# Designing a minibinder for an Actinomycetes ABM domain-containing protein

Target: MSVIELTTFTVKPEKTAALLAARPGMLRAFREDRRGFLDACLVRVADDTWLDFVEWTDDAAWDESKAKAANRPEIAEFFAAIDELVSVRRGVRYDDAADGARVVRTISPGPEPSQAG

Starting design: NELPAALPANPSDAEIREAIRQYRIARRRYEELMRQGGGPWDPEGFPKVNKYIREYLEALRRVRAARRATGNPALLAEIERALQ

Co-folded model of the target and the binder:
Amino acid sequence: MSVIELTTFTVKPEKTAALLAARPGMLRAFREDRRGFLDACLVRVADDTWLDFVEWTDDAAWDESKAKAANRPEIAEFFAAIDELVSVRRGVRYDDAADGARVVRTISPGPEPSQAG
Amino acid sequence: NELPAALPANPSDAEIREAIRQYRIARRRYEELMRQGGGPWDPEGFPKVNKYIREYLEALRRVRAARRATGNPALLAEIERALQ
Repeated sequence: MSVIELTTFTVKPEKTAALLAARPGMLRAFREDRRGFLDACLVRVADDTWLDFVEWTDDAAWDESKAKAANRPEIAEFFAAIDELVSVRRGVRYDDAADGARVVRTISPGPEPSQAG
Repeated sequence: NELPAALPANPSDAEIREAIRQYRIARRRYEELMRQGGGPWDPEGFPKVNKYIREYLEALRRVRAARRATGNPALLAEIERALQ
């Protein structure tokens, strides 16, 4: 089963746009540079409070990532938007959807007309 | 209160050498802090780590602007080595 790095942090209002703008680059850098990185989900739970769920194949992958820290500028830009790191917790994912594949998120702002087959 | 100073649009060679020097210092200090276990996800340690991250990013931004601005091949080569 995979390991979840669950981080709670705050972001000052003037840094929210910077946080969100930096996220795609941070994720690309993780995919390229972090062995064992599986997925991540960023969640806003209050005006200034966010949760980041980052999934790793195992504890060793997470430890390697921690040792690399913000070694890429794109990762550093994401971290720099954070005001206060509230907590970091370790979890184990029990609802593993590996056999159902990691769902490719297809998000449309509205329904597209579909042709009738 | 004041915006941080940015590298001028047409920086002198001296200003570029200073940007390179500051980048090497900021990067080394950040890397050393991480090597000594100052992990960014410790709530007590995060403010210090984040300060080093922000200094590193600012120094990096200045060196990248210097790379775009310089016509001096020796400085360009030095910048590329520093960014390795």

All structures and binding effects here are model predictions, and experiments might show otherwise.

## Variant 1

Q: What does P43Y+N50L do to the starting design, our first reference?

A: It is predicted to impair binding. In the reference, loop residue P43 rests on target V86, while N50, in helix 2, hydrogen-bonds to target I82's backbone. Leucine's side chain cannot make that bond, but with no reliable pose for the variant, the cause stays uncertain.

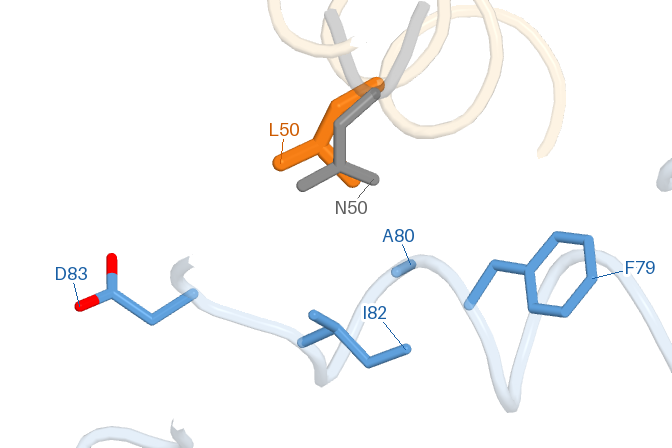
N50L near target F79, A80 and I82, with the old side chain gray, the new one orange and target residues blue. The close-ups each come from a single predicted structure, whose polar contacts are dashed; only those that persist from model to model count as bonds in the text.

## Variant 2

Q: How does L57F+R64L, in helix 2, fare?

A: Predicted binding is impaired. L57 lies against target A76 and E77, and R64 grazes target P73. Phenylalanine may be too bulky here, though the model cannot place this variant convincingly.

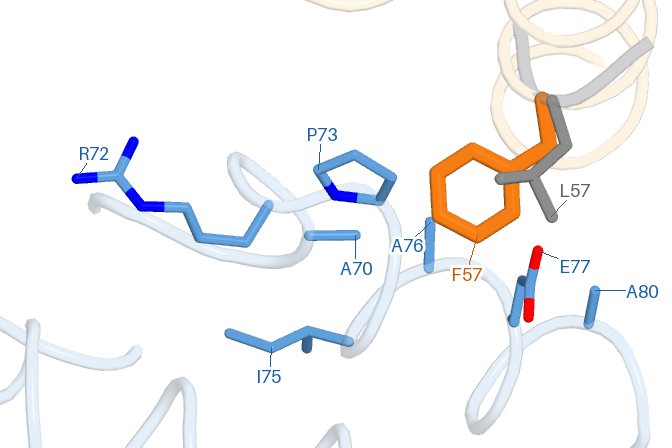
L57F, overlaid on the reference pose, near target A76 and E77.

## Variant 3

Q: What about two loop tyrosines, D42Y+P43Y?

A: They are predicted to impair binding. D42 only brushes target L85, and P43 meets target V86. No dependable pose emerges; losing proline's rigidity may unsettle the loop.

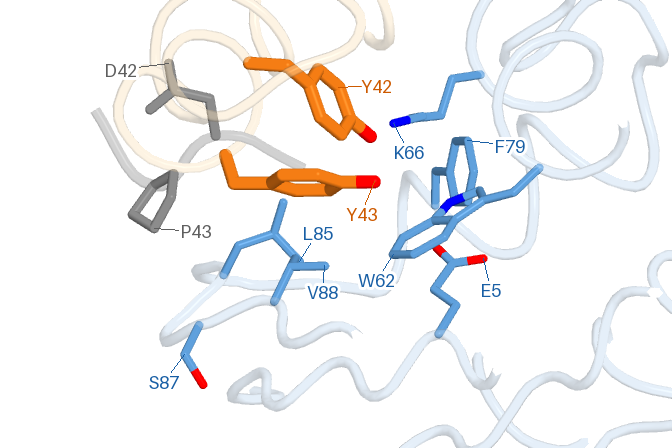
D42Y+P43Y near target L85, S87 and V88.

## Variant 4

Q: What follows from F46V+R64L?

A: The pair is expected to impair binding, and its pose is uncertain. F46, in helix 2, covers target I82, E84 and L85, which the shorter valine may struggle to reach. R64's faint contact makes it the less obvious suspect.

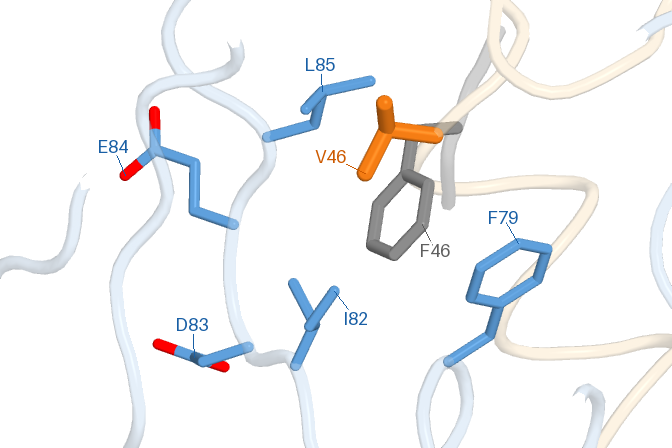
F46V, overlaid on the reference pose, near target I82, E84 and L85.

## Variant 5

Q: Where does W41Y+L57V take us?

A: It is predicted to improve binding greatly, and becomes the reference. Loop residue W41 hydrogen-bonds to target E5 and touches T7, F79, I82, L85 and V88; Y41 instead lies against target K66, A69 and F79. V57 retains target A76 and E77 and adds A80.

Elsewhere, binder P40 gains contact with target F79, and binder R64 forms a salt bridge with target E77. The smaller side chains may let the binder settle differently, but neither mutation can be credited alone.

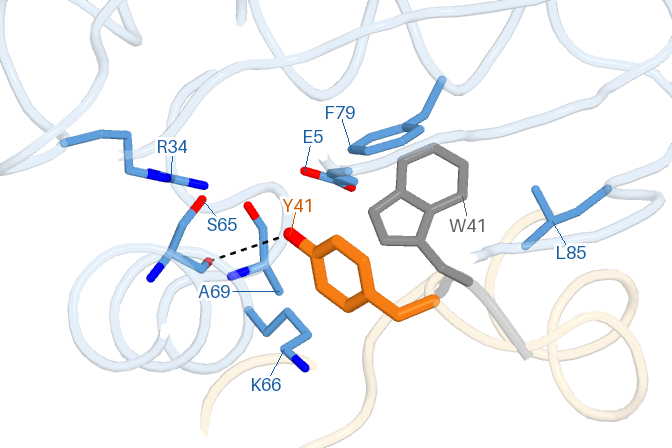
W41Y near target E5, K66, A69 and F79.

## Variant 6

Q: What happens with P43D+R54K?

A: Predicted binding is severely impaired, with no trustworthy pose. In the reference, P43 touches target L85 and V86, nonpolar company ill-suited to aspartate. R54, in helix 2, hydrogen-bonds to the target backbone at A80 and I82; lysine preserves its charge but lacks its branched array of donors.

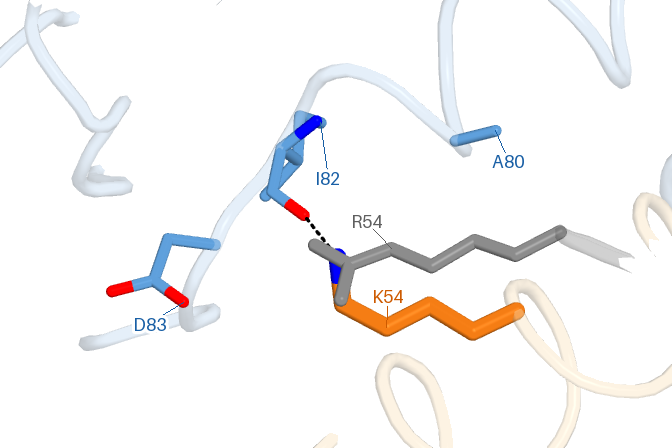
R54K near target A80, I82 and D83.

## Variant 7

Q: How does the polar pair F46Q+I53S compare?

A: It is predicted to impair binding sharply. I53, in helix 2, sits against target A76, F79 and A80. Replacing both it and F46 probably strips away much hydrophobic contact, although the resulting pose is unresolved.

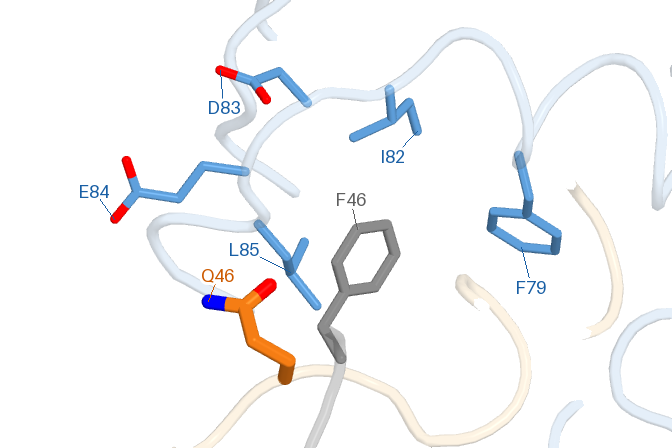
F46Q, overlaid on the reference pose, near target I82, E84 and L85.

## Variant 8

Q: And F46G+R54P?

A: Modelled binding is badly impaired, and no credible pose appears. Glycine offers no side chain to target I82 and L85, and proline cannot supply R54's hydrogen bonds. Both also tend to destabilize helices.

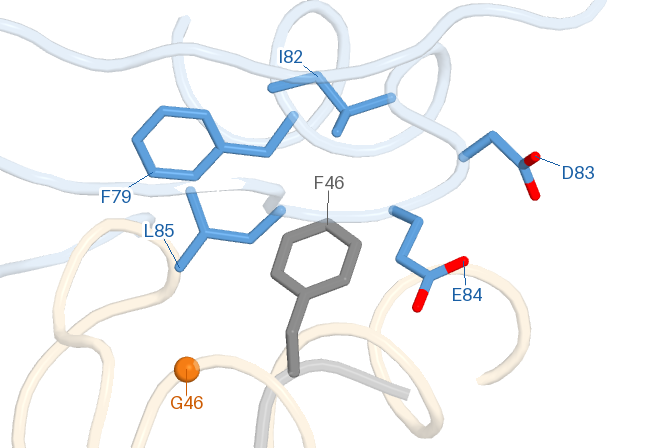
F46G near target I82, E84 and L85.

## Variant 9

Q: What is the effect of R54Q+L60E?

A: It is predicted to impair binding greatly. Q54 keeps the hydrogen bond to target A80 but loses the one to I82. In helix 2, L60 only skims target P73 and E77; E60 brings a negative charge close to that glutamate, probably causing repulsion.

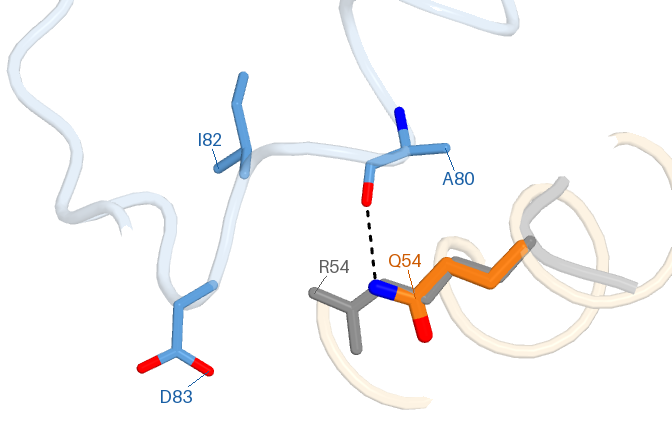
R54Q near target A80, I82 and D83.

## Variant 10

Q: What comes of Y30F+N50M?

A: Binding is predicted to be impaired. In helix 1, F30 still touches target A70 but lacks the hydroxyl that bonds to its backbone. M50 trades N50's backbone hydrogen bonds with target F79 and I82 for packing against F79 and A80.

Binder R54 also loses its bond to target A80, and binder P43 its contact with V86. Added nonpolar contact apparently does not make up for these losses.

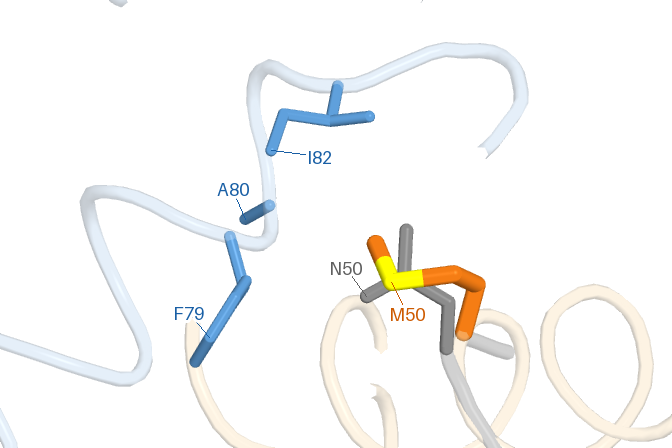
N50M near target F79, A80 and I82.

## Variant 11

Q: How does M34Q+L60I perform?

A: It is expected to impair binding. M34, in helix 1, touches target A69 and A70; Q34 keeps A69 and adds hydrogen bonds to the target's K66 and A67 backbone. I60 rests against target P73. These contacts do not readily explain the setback.

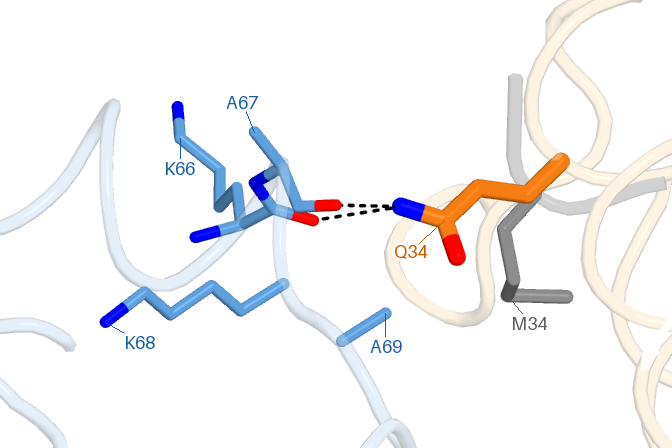
M34Q near target K66, A67 and A69, with the old binder overlaid on the new pose.

## Variant 12

Q: What does the model make of F46E+R64A?

A: It predicts greatly impaired binding and finds no reliable pose. Glutamate would put a charge where F46 meets target I82, L85 and the acidic E84. Alanine cannot maintain R64's salt bridge with target E77, so both mutations may contribute.

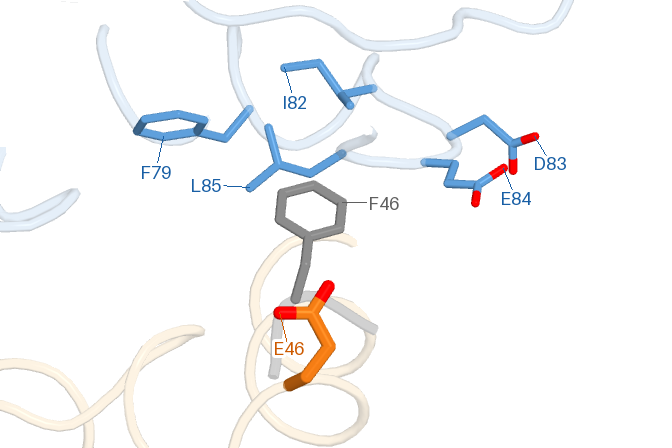
F46E, overlaid on the reference pose, near target I82, E84 and L85.

## Variant 13

Q: What if the loop carries Y41W+P43W?

A: This is predicted to impair binding. W41 keeps only target F79 from Y41's partners, giving up K66 and A69. W43 makes no lasting contact, whereas proline touches target L85 and V86. Bigger rings seem to bring no better fit.

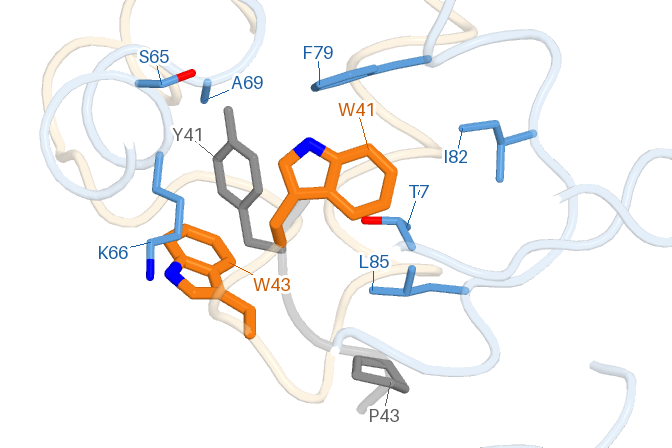
Y41W+P43W near target K66, A69, F79 and L85.

## Variant 14

Q: What results from P40Y+R54F?

A: Predicted binding is strongly impaired. In the loop, Y40 adds target A69 to proline's contact with F79, but binder Y41 loses A69. F54 merely grazes target K15 and A80, forfeiting both of arginine's backbone hydrogen bonds, which is plausibly the larger cost.

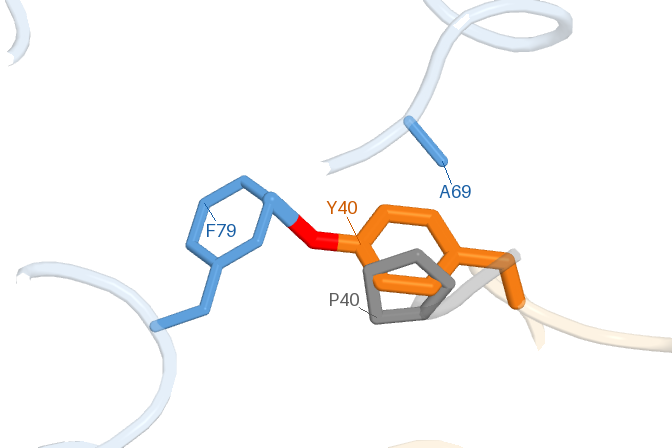
P40Y near target A69 and F79.

## Variant 15

Q: How about F46Y+L60N?

A: The combination is predicted to impair binding severely. Tyrosine adds a hydroxyl to the ring facing target I82 and L85, while asparagine makes position 60 polar near target P73. Without a dependable pose, we cannot say which matters more.

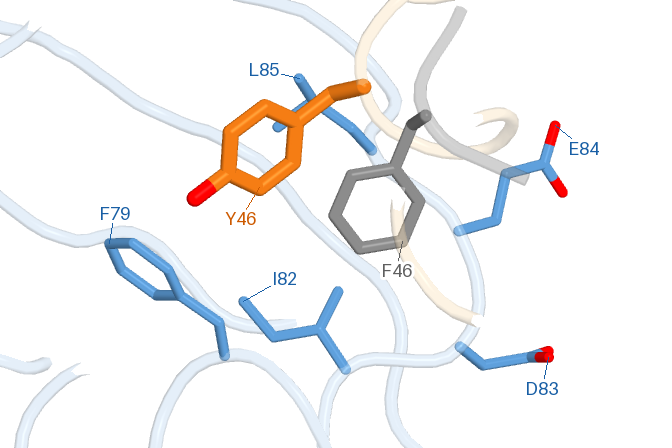
F46Y near target I82, E84 and L85.

## Variant 16

Q: What does G45L+L60F bring?

A: It is predicted to improve binding, and becomes the reference. F60 lies against target P73 and E77, which leucine only skims. Position 45 makes no lasting target contact before or after, though leucine may stabilize helix 2 better than glycine.

Binder R27 and Y56 also gain hydrogen bonds to target N71's backbone, and binder R61 forms a salt bridge with target E77. The two mutations' contributions cannot be separated.

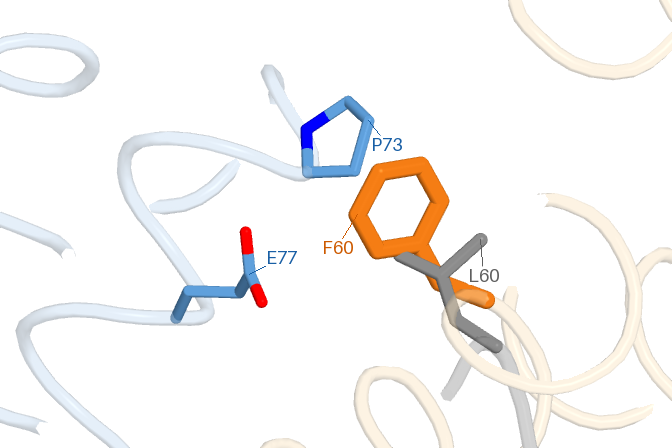
L60F near target P73 and E77.

## Variant 17

Q: What happens with F46A+R61P?

A: Binding is predicted to be greatly impaired, and the pose is uncertain. Alanine removes the ring covering target I82 and L85. Proline cannot form R61's salt bridge with target E77 and may kink helix 2.

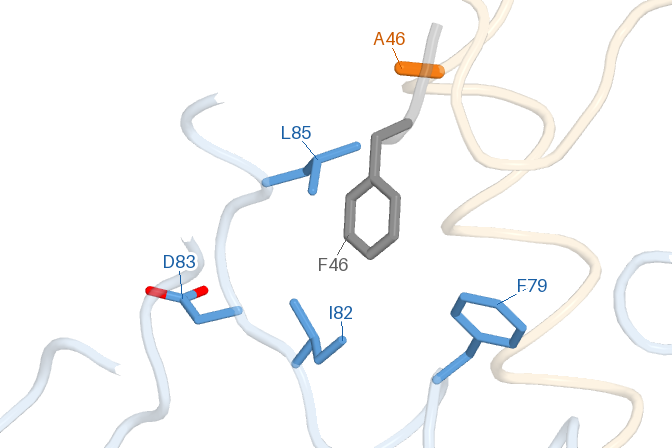
F46A, overlaid on the reference pose, near target I82 and L85.

## The resulting design

Variant 16 is best overall. It carries W41Y+G45L+L57V+L60F and is predicted to improve binding greatly over the start, with a confidently modelled interface.

Final design: NELPAALPANPSDAEIREAIRQYRIARRRYEELMRQGGGPYDPELFPKVNKYIREYVEAFRRVRAARRATGNPALLAEIERALQ

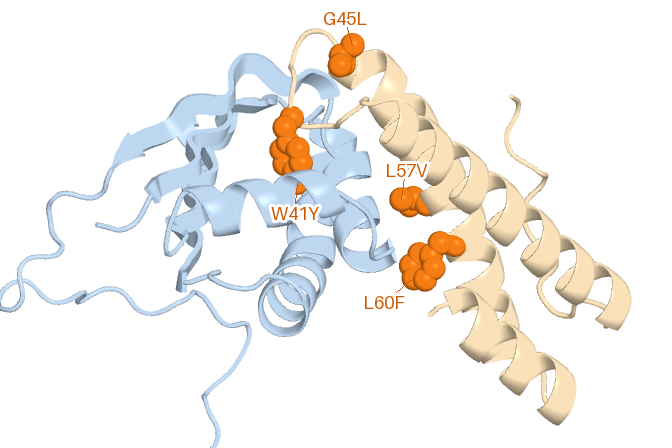
The final complex, with the target pale blue, the binder pale orange and side chains that differ from the start as orange spheres.

## What this target wants

The predictions favor a nonpolar face on binder helix 2: F46 against target I82 and L85, I53 against A76, F79 and A80, a compact V57 beside A76, and F60 over P73. In the binder loop, they favor P40 and Y41 against target A69 and F79, with P43 on L85 and V86. Binder M34 adds packing on target A69.

They also favor hydrogen-bond donors aimed at the target backbone: binder R27, Y30 and Y56 around A70 and N71, and binder N50 and R54 around F79, A80 and I82. Positive charges at binder positions 61 and 64 complement target E77.

The predictions argue against an acidic residue at binder position 60, prolines within helix 2, and replacing P43, F46, N50 or R54. Because every variant pairs two mutations, these preferences for individual positions remain inferences.